Designing a nanobody against an HD domain-containing protein

The target was an HD domain-containing protein from a Gemmatimonadota bacterium. The site was a patch of helices and adjoining loops, where hydrophobic side chains lay among polar and charged ones. All structures and outcomes here were computed rather than measured, with each effect reflecting how a predicted interface was rated.

Target sequence: MKEHVDPTLANELAEGSPEKKINALFTYMEARGQSHYDEVVTQLEHALQCANLAQLANGDAIQITAALLHDIGHFLMDEHAENADFHTQDFLHEEVGAAYIAPFFIEAVTEPVKLHVPAKRYICTTDSTYYNTLSEASKHSFQLQGGLMSDRERTEFESNPYYQNAVHLRKWDDLAKVKNLETPRLETYRDAVAHCLK

Starting nanobody sequence: EVQLQESGGGLVQAGGSLRLSCAASGSISDYVSTGWYRQAPGKQREVVAVILYDFDTIYVDSVKGRFTISRDNAKNTVYLQMNSLKPEDTAVYYCNVIDKKGDISNEWGKGTLVTVSS

A model of the two together, with the target as the first chain:
């Protein structure tokens, strides 16, 4: 992958107190999260809606933090809105984001972030109710992403100790696209994020 | 394209109950989830309750234990049963759906007004 990845946040996360690291993270997300996207909401709004759903669903600090950071790859990539194919970027963002934050956050956060895209294939494979709701266009796109998981792929996915958290995260991610919806501020999640720093 | 119409609002005293209905022109079983949202005077719209395709539910903290979302696929209708109503529940209530692609409708209806008097 030859993406341009902004190194600024990693430099600030590498050193300092937990408080300084979280300040840097939140400042970065505020600054970068107002940018262009294909969805109805900003990147920051999407992240906050996802974290709020995790909290309302009785998620723990780990699940809330994973929800907040799941799309961090979109914040980090040095691409502008004129190439705003978020479908392609969605495929890449989870791996870029997970790898970027892995030195600073526990695996319980970073593995669900990495897995939340394959989790869609998993849910479609294991729950015919979900798969049967897909439009024909969505089924076509789903096939291009890899389609239903084989038995081998399903077994490999289930072997990850965090796969259930990735499934929950995917469901919240699917819901976090409501225009003009009130969300808590980033500061609401400070304690949850602090719990998840290495 | 699904059209949704909210009904069941009204004036009720604190402690009372109302049942909101959301009638759909298309099949709600074709949607990933359906939900109720509300907008109080001078405030932004907030989530109240969501029911997913697999009937899992999510509620905002202020209504947990008091409100129940349900759906009846045969009647193509989503309900919000509201019990133990409080003045802070006063708002216009809207329903909406999340389609098969995970997108929510960008066009809100008129909603149904719920007023809870003290």
């Amino acid at each position: 992958m030859k993406e341009h990845v902004d190194p600024t946040l990693a430099n600030e996360l590498a050193e300092g107190s937990p408080e300084k690291k979280i300040n840097a993270l939140f400042t970065y997300m505020e600054a970068r999260g107002q940018s262009h996207y294909d969805e109805v909401v900003t990147q920051l709004e999407h992240a906050l809606q996802c974290a709020n759903l995790a909290q309302l669903a009785n998620g723990d600090a780990i699940q809330i933090t994973a929800a907040l950071l799941h799309d961090i790859g979109h914040f980090l990539m040095d691409e502008h809105a004129e190439n705003a194919d978020f479908h392609t970027q969605d495929f890449l963002h989870e791996e870029v984001g997970a790898a970027y934050i892995a030195p600073f956050f526990i695996e319980a956060v970073t593995e669900p972030v990495k897995l939340h895209v394959p989790a869609k294939r998993y849910i479609c494979t294991t729950d015919s109710t979900y798969y049967n709701t897909l439009s024909e266009a969505s089924k076509h796109s789903f096939q291009l992403q890899g389609g239903l998981m084989s038995d081998r792929e399903r077994t490999e996915f289930e072997s990850n100790p965090y796969y259930q958290n990735a499934v929950h995260l995917r469901k919240w991610d699917d819901l976090a696209k409501v225009k003009n919806l009130e969300t808590p501020r980033l500061e609401t999640y400070r304690d949850a994020v602090a719990h998840c720093l290495k | 394209e699904v059209q949704l119409q909210e009904s069941g609002g009204g004036l009720v005293q604190a402690g009372g109950s109302l049942r909101l209905s959301c009638a759909a022109s298309g099949s709600i079983s074709d949607y990933v989830s359906t939900g109720w949202y509300r907008q109080a005077p001078g405030k932004q719209r907030e989530v109240v309750a969501v029911i997913l395709y697999d009937f899992d539910t999510i509620y905002v903290d202020s209504v947990k234990g008091r409100f129940t979302i349900s759906r009846d696929n045969a009647k193509n209708t989503v309900y919000l049963q509201m019990n133990s109503l409080k003045p802070e529940d006063t708002a216009v209530y809207y329903c909406n759906v999340i389609d098969k692609k995970g997108d929510i409708s960008n066009e809100w209806g008129k909603g149904t007004l719920v007023t809870v008097s003290s």

Residues are numbered sequentially along each chain, not by an antibody scheme. The starting binder used both its complementarity-determining regions (CDRs) and its framework. In CDR2, L52, Y53, D54 and I58 met the target's helices, while I98, K100 and N106 of CDR3 reached target L175, L134 and V40, respectively. Framework residues Y37, Q44, R45 and W108 lay along the target loop from V178 to E182. Each variant was made from, and compared with, the best design so far, called the reference.

Variant 1. Y was mutated to P at position 59, in CDR2, and the predicted binding affinity declined sharply. Binder Y59 had only grazed target L56, yet the variant could not be placed on the target with confidence. Proline restricts the backbone and lacks an amide hydrogen, so it may have distorted the strand carrying the neighbouring I58. The starting design remained the reference.

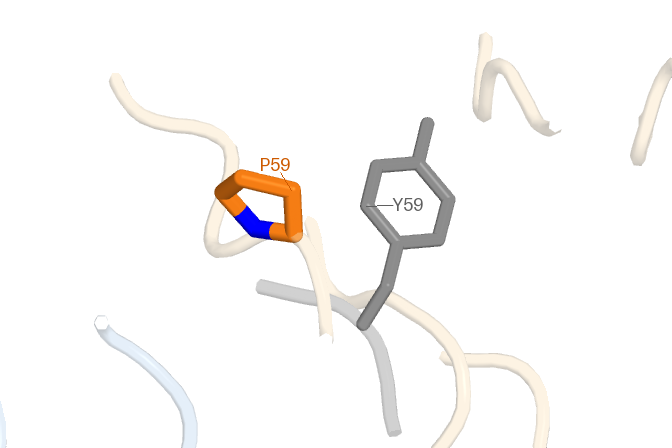
Y to P at position 59, with the old side chain gray and the new one orange; target residues, blue in close-ups, are here too distant to be drawn. Throughout, dashed lines are the polar contacts of just the one model drawn; the text counts only contacts that most of the models share.

Variant 2. Changing I to L at position 104, in CDR3, was predicted to hurt binding. The isoleucine had brushed target K177, whereas the leucine rested against target V178. Elsewhere, binder Q44 lost contact with target E182, and binder D103 came close to target D38. That pairing of negative charges may have helped outweigh the new packing, and the mutation was dropped.

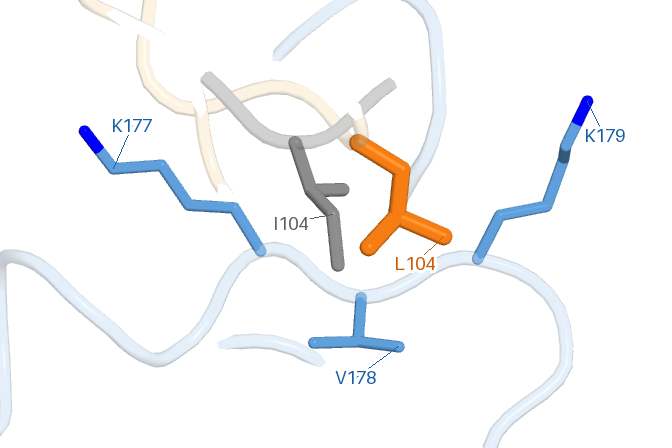
I to L at position 104, with target K177, V178 and K179.

Variant 3. Two CDR2 mutations, Y to Q at position 53 and I to V at position 58, gave a large decrease in computed binding. Binder Y53 had hydrogen-bonded to target D127 and lain against T129 and Y130, while binder I58 had covered target L53 and L56. No reliable pose emerged for the variant. Both mutations removed nonpolar surface, a plausible cause, but their effects could not be separated. Neither was kept.

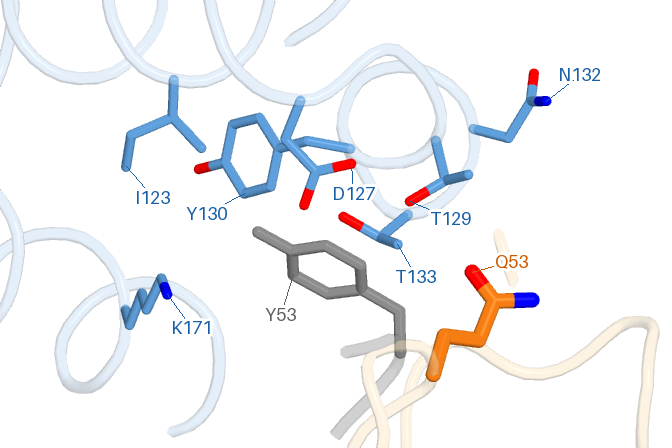
Y to Q at position 53, with target residues including D127, T129 and Y130.

Variant 4. With Y to S at position 31 in CDR1 and D to P at position 103 in CDR3, the binder was a predicted improvement on the reference. Position 31 only skimmed target T133 before and after. Binder D103 had lacked a steady partner, whereas P103 settled against target V40. This contact or a stiffer loop might explain the gain, although the serine could also have contributed. Binder Y53 lost its hydrogen bond to target D127, suggesting that this bond was dispensable. Both mutations entered the reference.

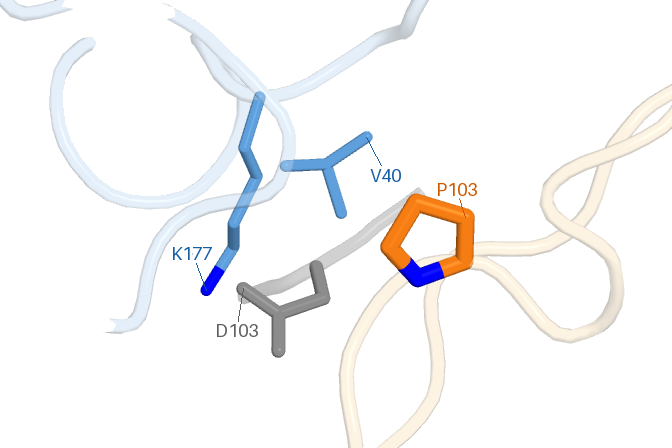
D to P at position 103, with the old binder laid onto the new pose beside target V40 and K177.

Variant 5. For Y to I at position 59, in CDR2, the modelled affinity declined. Both side chains made only glancing contact with target L56. Binder V60 gained packing against that leucine, but binder K64 lost its hydrogen bond to the leucine's backbone. The cost therefore seemed indirect, perhaps arising from a shift in this stretch of the binder. Y59 stayed.

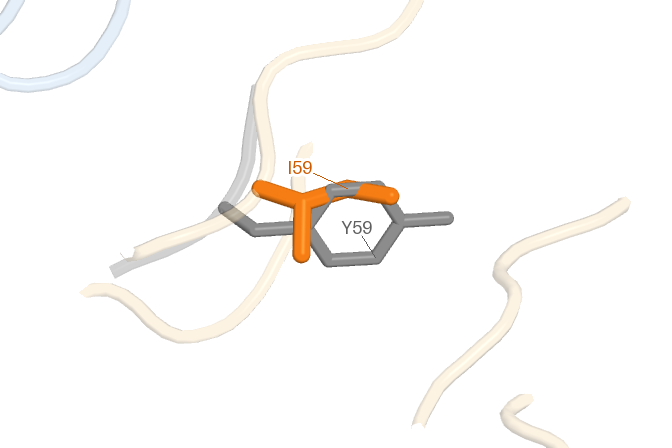
Y to I at position 59, with no target residue near enough to be drawn.

Variant 6. The change of L to I at position 52, in CDR2, was predicted to hurt binding severely. Binder L52 had nestled against target K171 and L175, and with isoleucine no confident arrangement of the complex was found. The two side chains are isomers, but isoleucine branches closer to the backbone, so this spot probably demanded a particular shape as well as hydrophobicity. The reference kept L52.

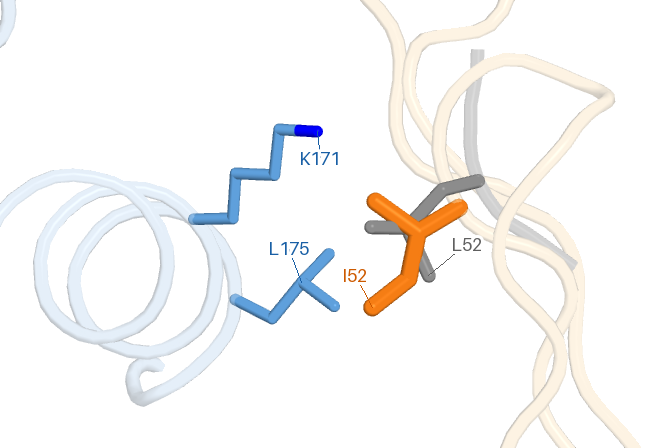
L to I at position 52, with target K171 and L175.

Variant 7. The computed effect of D to Q at position 30, in CDR1, was a decrease in binding. Both residues lay at the fringe of target N132 and T133. The mutation removed a charge and lengthened the side chain, but the contacts did not explain the result. It was not carried forward.

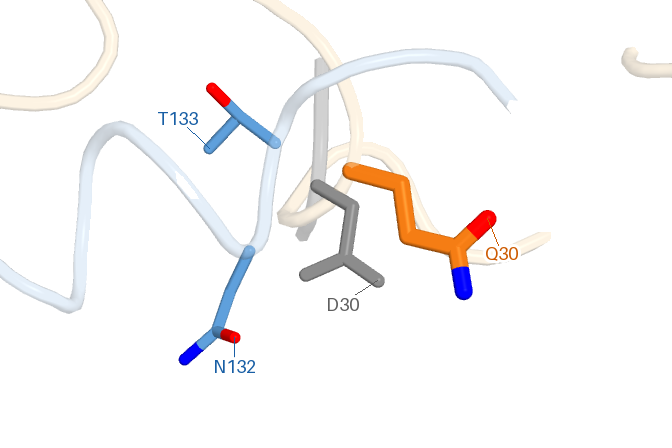
D to Q at position 30, with target N132 and T133.

Variant 8. Mutating Y to W at position 53, in CDR2, improved on the reference in predicted binding. The tyrosine had been resting on target T129, Y130 and T133. Tryptophan kept the latter two contacts and traded T129 for I123 and D127. Its larger ring system probably covered this helical patch more fully, and W53 joined the reference.

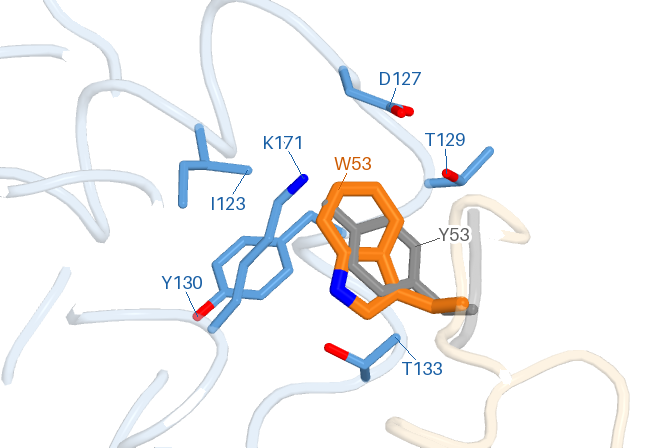
Y to W at position 53, with target residues including I123, D127, Y130 and T133.

Variant 9. For K to Q at position 100, in CDR3, the predicted affinity improved. The lysine had packed against target L134 and shared a main-chain hydrogen bond with S135, but it also sat near the positively charged target K139. Glutamine contacted target L134 and S135 and hydrogen-bonded to K177 and the backbone of T133. Binder V32 and S33 also gained packing on target L175, as did binder I98 on target K177. A neutral amide plausibly relieved repulsion while supplying hydrogen bonds. This variant became the reference.

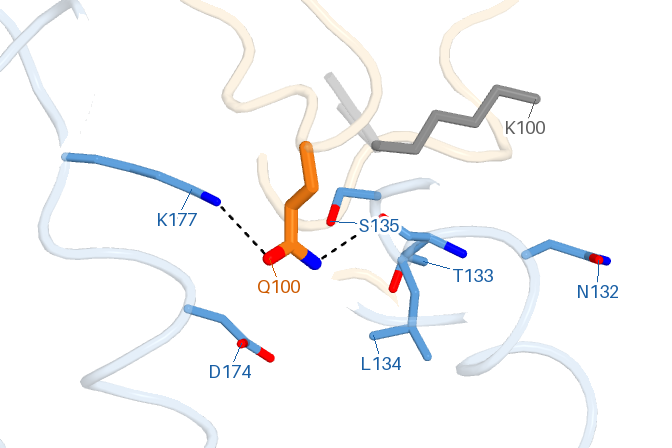
K to Q at position 100, with target residues including T133, L134, S135 and K177.

Variant 10. Changing D to S at position 56, in CDR2, was roughly neutral for modelled binding. In the reference, binder D56 formed a salt bridge with target K171, whereas serine found no lasting contact. Binder D54 also paired with that lysine, which may have made a second bridge redundant. The reference was unchanged.

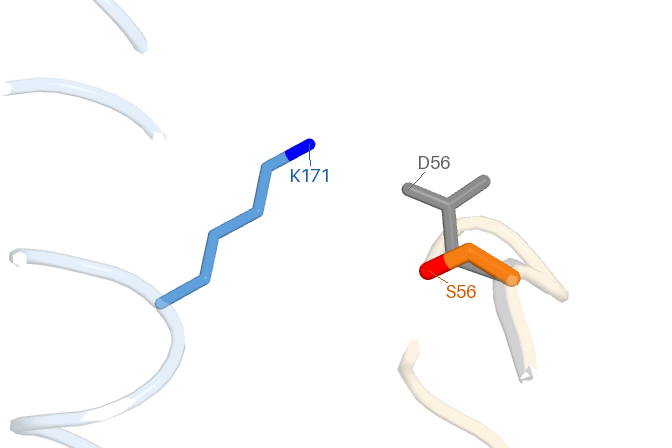
D to S at position 56, with target K171.

Variant 11. Combining V to F at position 50 in CDR2 with I to V at position 98 in CDR3 produced a large decrease in predicted binding. Binder V50 had lightly touched target L175, while F50 lay against target L53. Binder V98 kept the contact with target K177 but lost L175. Despite some new contacts, binder R45 and K64 lost their hydrogen bonds to the target backbone, and binder D54 approached the like-charged target D127. The bulky phenylalanine may have displaced the binder, though neither mutation was tested alone. Both were discarded.

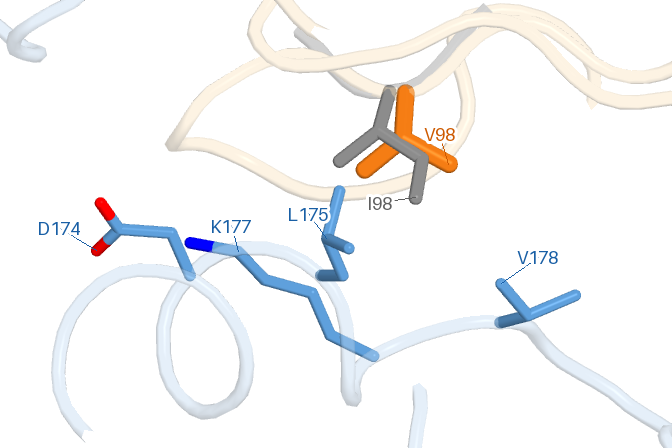
I to V at position 98, with target D174, L175, K177 and V178.

Variant 12. With N to R at position 106, in CDR3, the binder was predicted to be about level with the reference. Asparagine had leaned on target V40, whereas arginine only just reached target K179. The original contact apparently contributed little, but with no gain from the exchange, N106 remained.

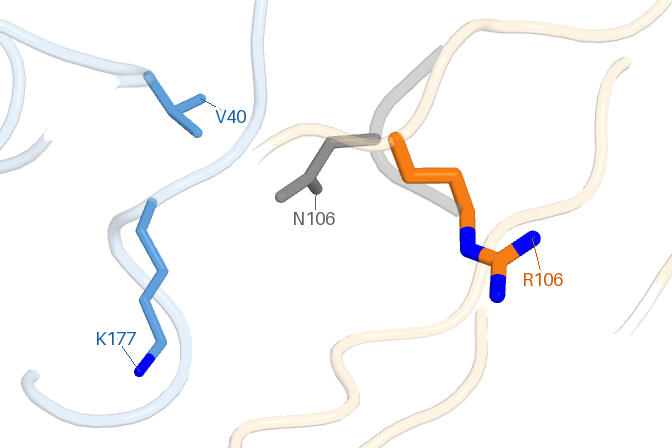
N to R at position 106, with target V40 and K177.

Variant 13. For I to N at position 98, in CDR3, the computed affinity held roughly steady. Packing against target L175 and K177 gave way to a hydrogen bond with the backbone of target D174. The polar bond may have compensated for the lost nonpolar contact, so a hydrophobic residue did not appear essential here. The reference retained I98.

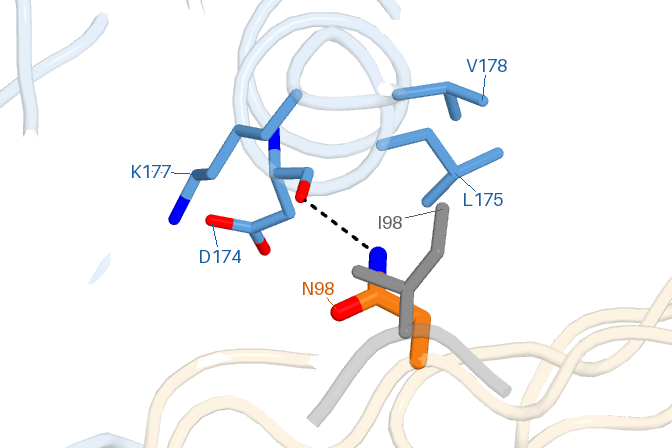
I to N at position 98, with target D174, L175, K177 and V178.

Variant 14. The joint change of D to T at position 30 in CDR1 and D to L at position 56 in CDR2 was about neutral for predicted binding. Binder D30 had by now been packed against target N132, but T30 only grazed N132 and T133. Binder L56 gave up the salt bridge to target K171. Binder V32, W53 and I98 each lost a contact, while Q100 gained hydrogen bonds to target Y130 and T133. These changes may have cancelled out, and neither mutation was adopted.

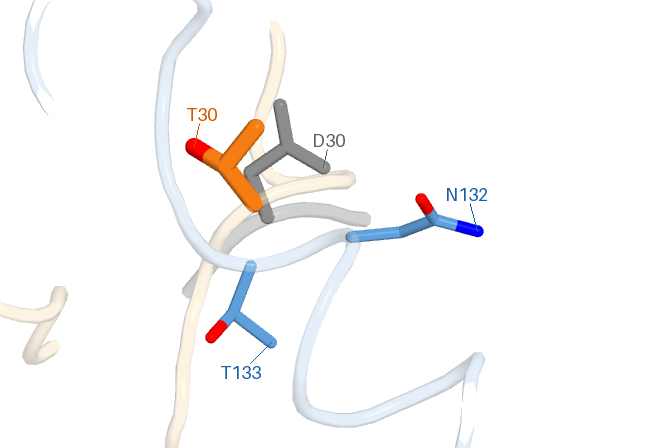
D to T at position 30, with target N132 and T133.

Variant 15. For L to I at position 52 together with I to L at position 58, both in CDR2, the computed change in binding was a large decrease. Binder I52 kept contact with target L175 but lost K171, and position 58 moved from target L56 to A57. Binder V47 and V60 now met target L56, but binder K64 and K101 lost hydrogen bonds to the target backbone, and I98 left target L175. The position 52 mutation had been very damaging alone in an earlier reference, making it the likelier cause. Neither was kept.

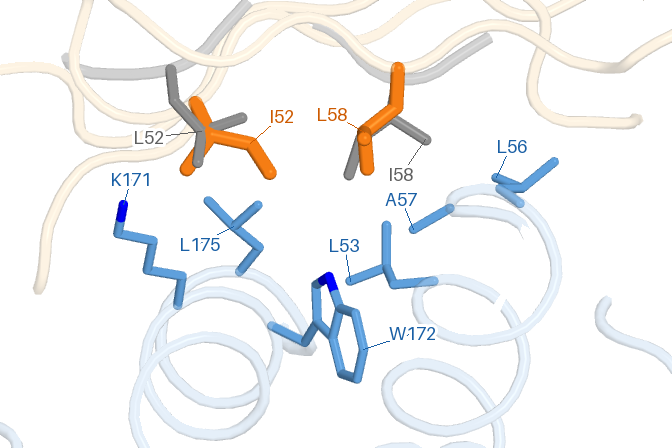
I to L at position 58 and L to I at position 52, with target residues including L56, A57, K171 and L175.

Variant 16. Mutating W to S at position 53, in CDR2, was a predicted step back from the reference. Tryptophan had spanned target I123, D127, Y130 and T133, whereas serine scarcely reached T129 and T133. Binder D54 also came near the negatively charged target D127, and binder K101 lost its hydrogen bond to the backbone of target N132. Serine was probably too small to cover the patch, and W53 stayed.

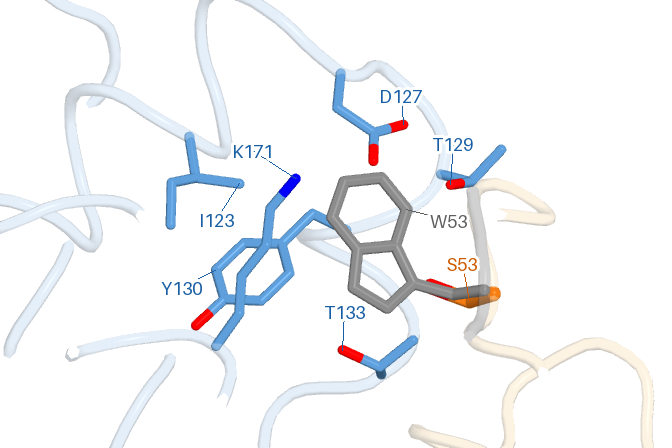
W to S at position 53, with target residues including I123, D127, Y130 and T133.

The best design overall was variant 9, which carried Y to S at position 31, Y to W at position 53, K to Q at position 100 and D to P at position 103. Its interface was modelled with confidence, and its predicted binding was far better than that of the starting design.

Final sequence: EVQLQESGGGLVQAGGSLRLSCAASGSISDSVSTGWYRQAPGKQREVVAVILWDFDTIYVDSVKGRFTISRDNAKNTVYLQMNSLKPEDTAVYYCNVIDQKGPISNEWGKGTLVTVSS

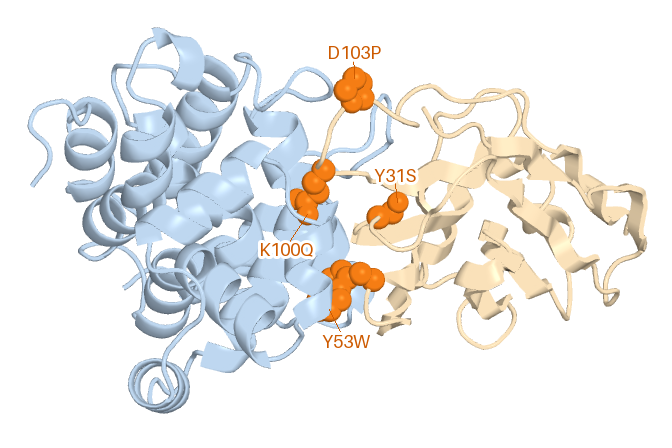
The whole final complex, with the target pale blue, the binder pale orange and the side chains that differ from the start as orange spheres.

Against this target, the predictions favored a closely fitted CDR2, with leucine at binder position 52 against target K171 and L175, and a large aromatic residue at 53 over target I123, D127, Y130 and T133. In CDR3 they preferred neutral, hydrogen-bonding glutamine to lysine at 100, near the target's own lysines. Binder S31 and P103 were supported only as a pair, and the proline's contact with target V40 did not persist in the final model. The salt bridge from binder D54 and the framework contacts of Y37, Q44, R45, K64 and W108 completed much of the interface, although those residues were never mutated.

Binder positions 56, 98 and 106 tolerated some quite different side chains, while position 30 gave mixed results. The predictions argued against isoleucine at 52, a small polar residue at 53, proline or isoleucine at 59, leucine at 104, and phenylalanine at 50 combined with valine at 98. Several poorer variants also brought like charges together or lost hydrogen bonds to the target backbone away from the mutation, so the favored binder was one that gained contact without unsettling the rest of its interface.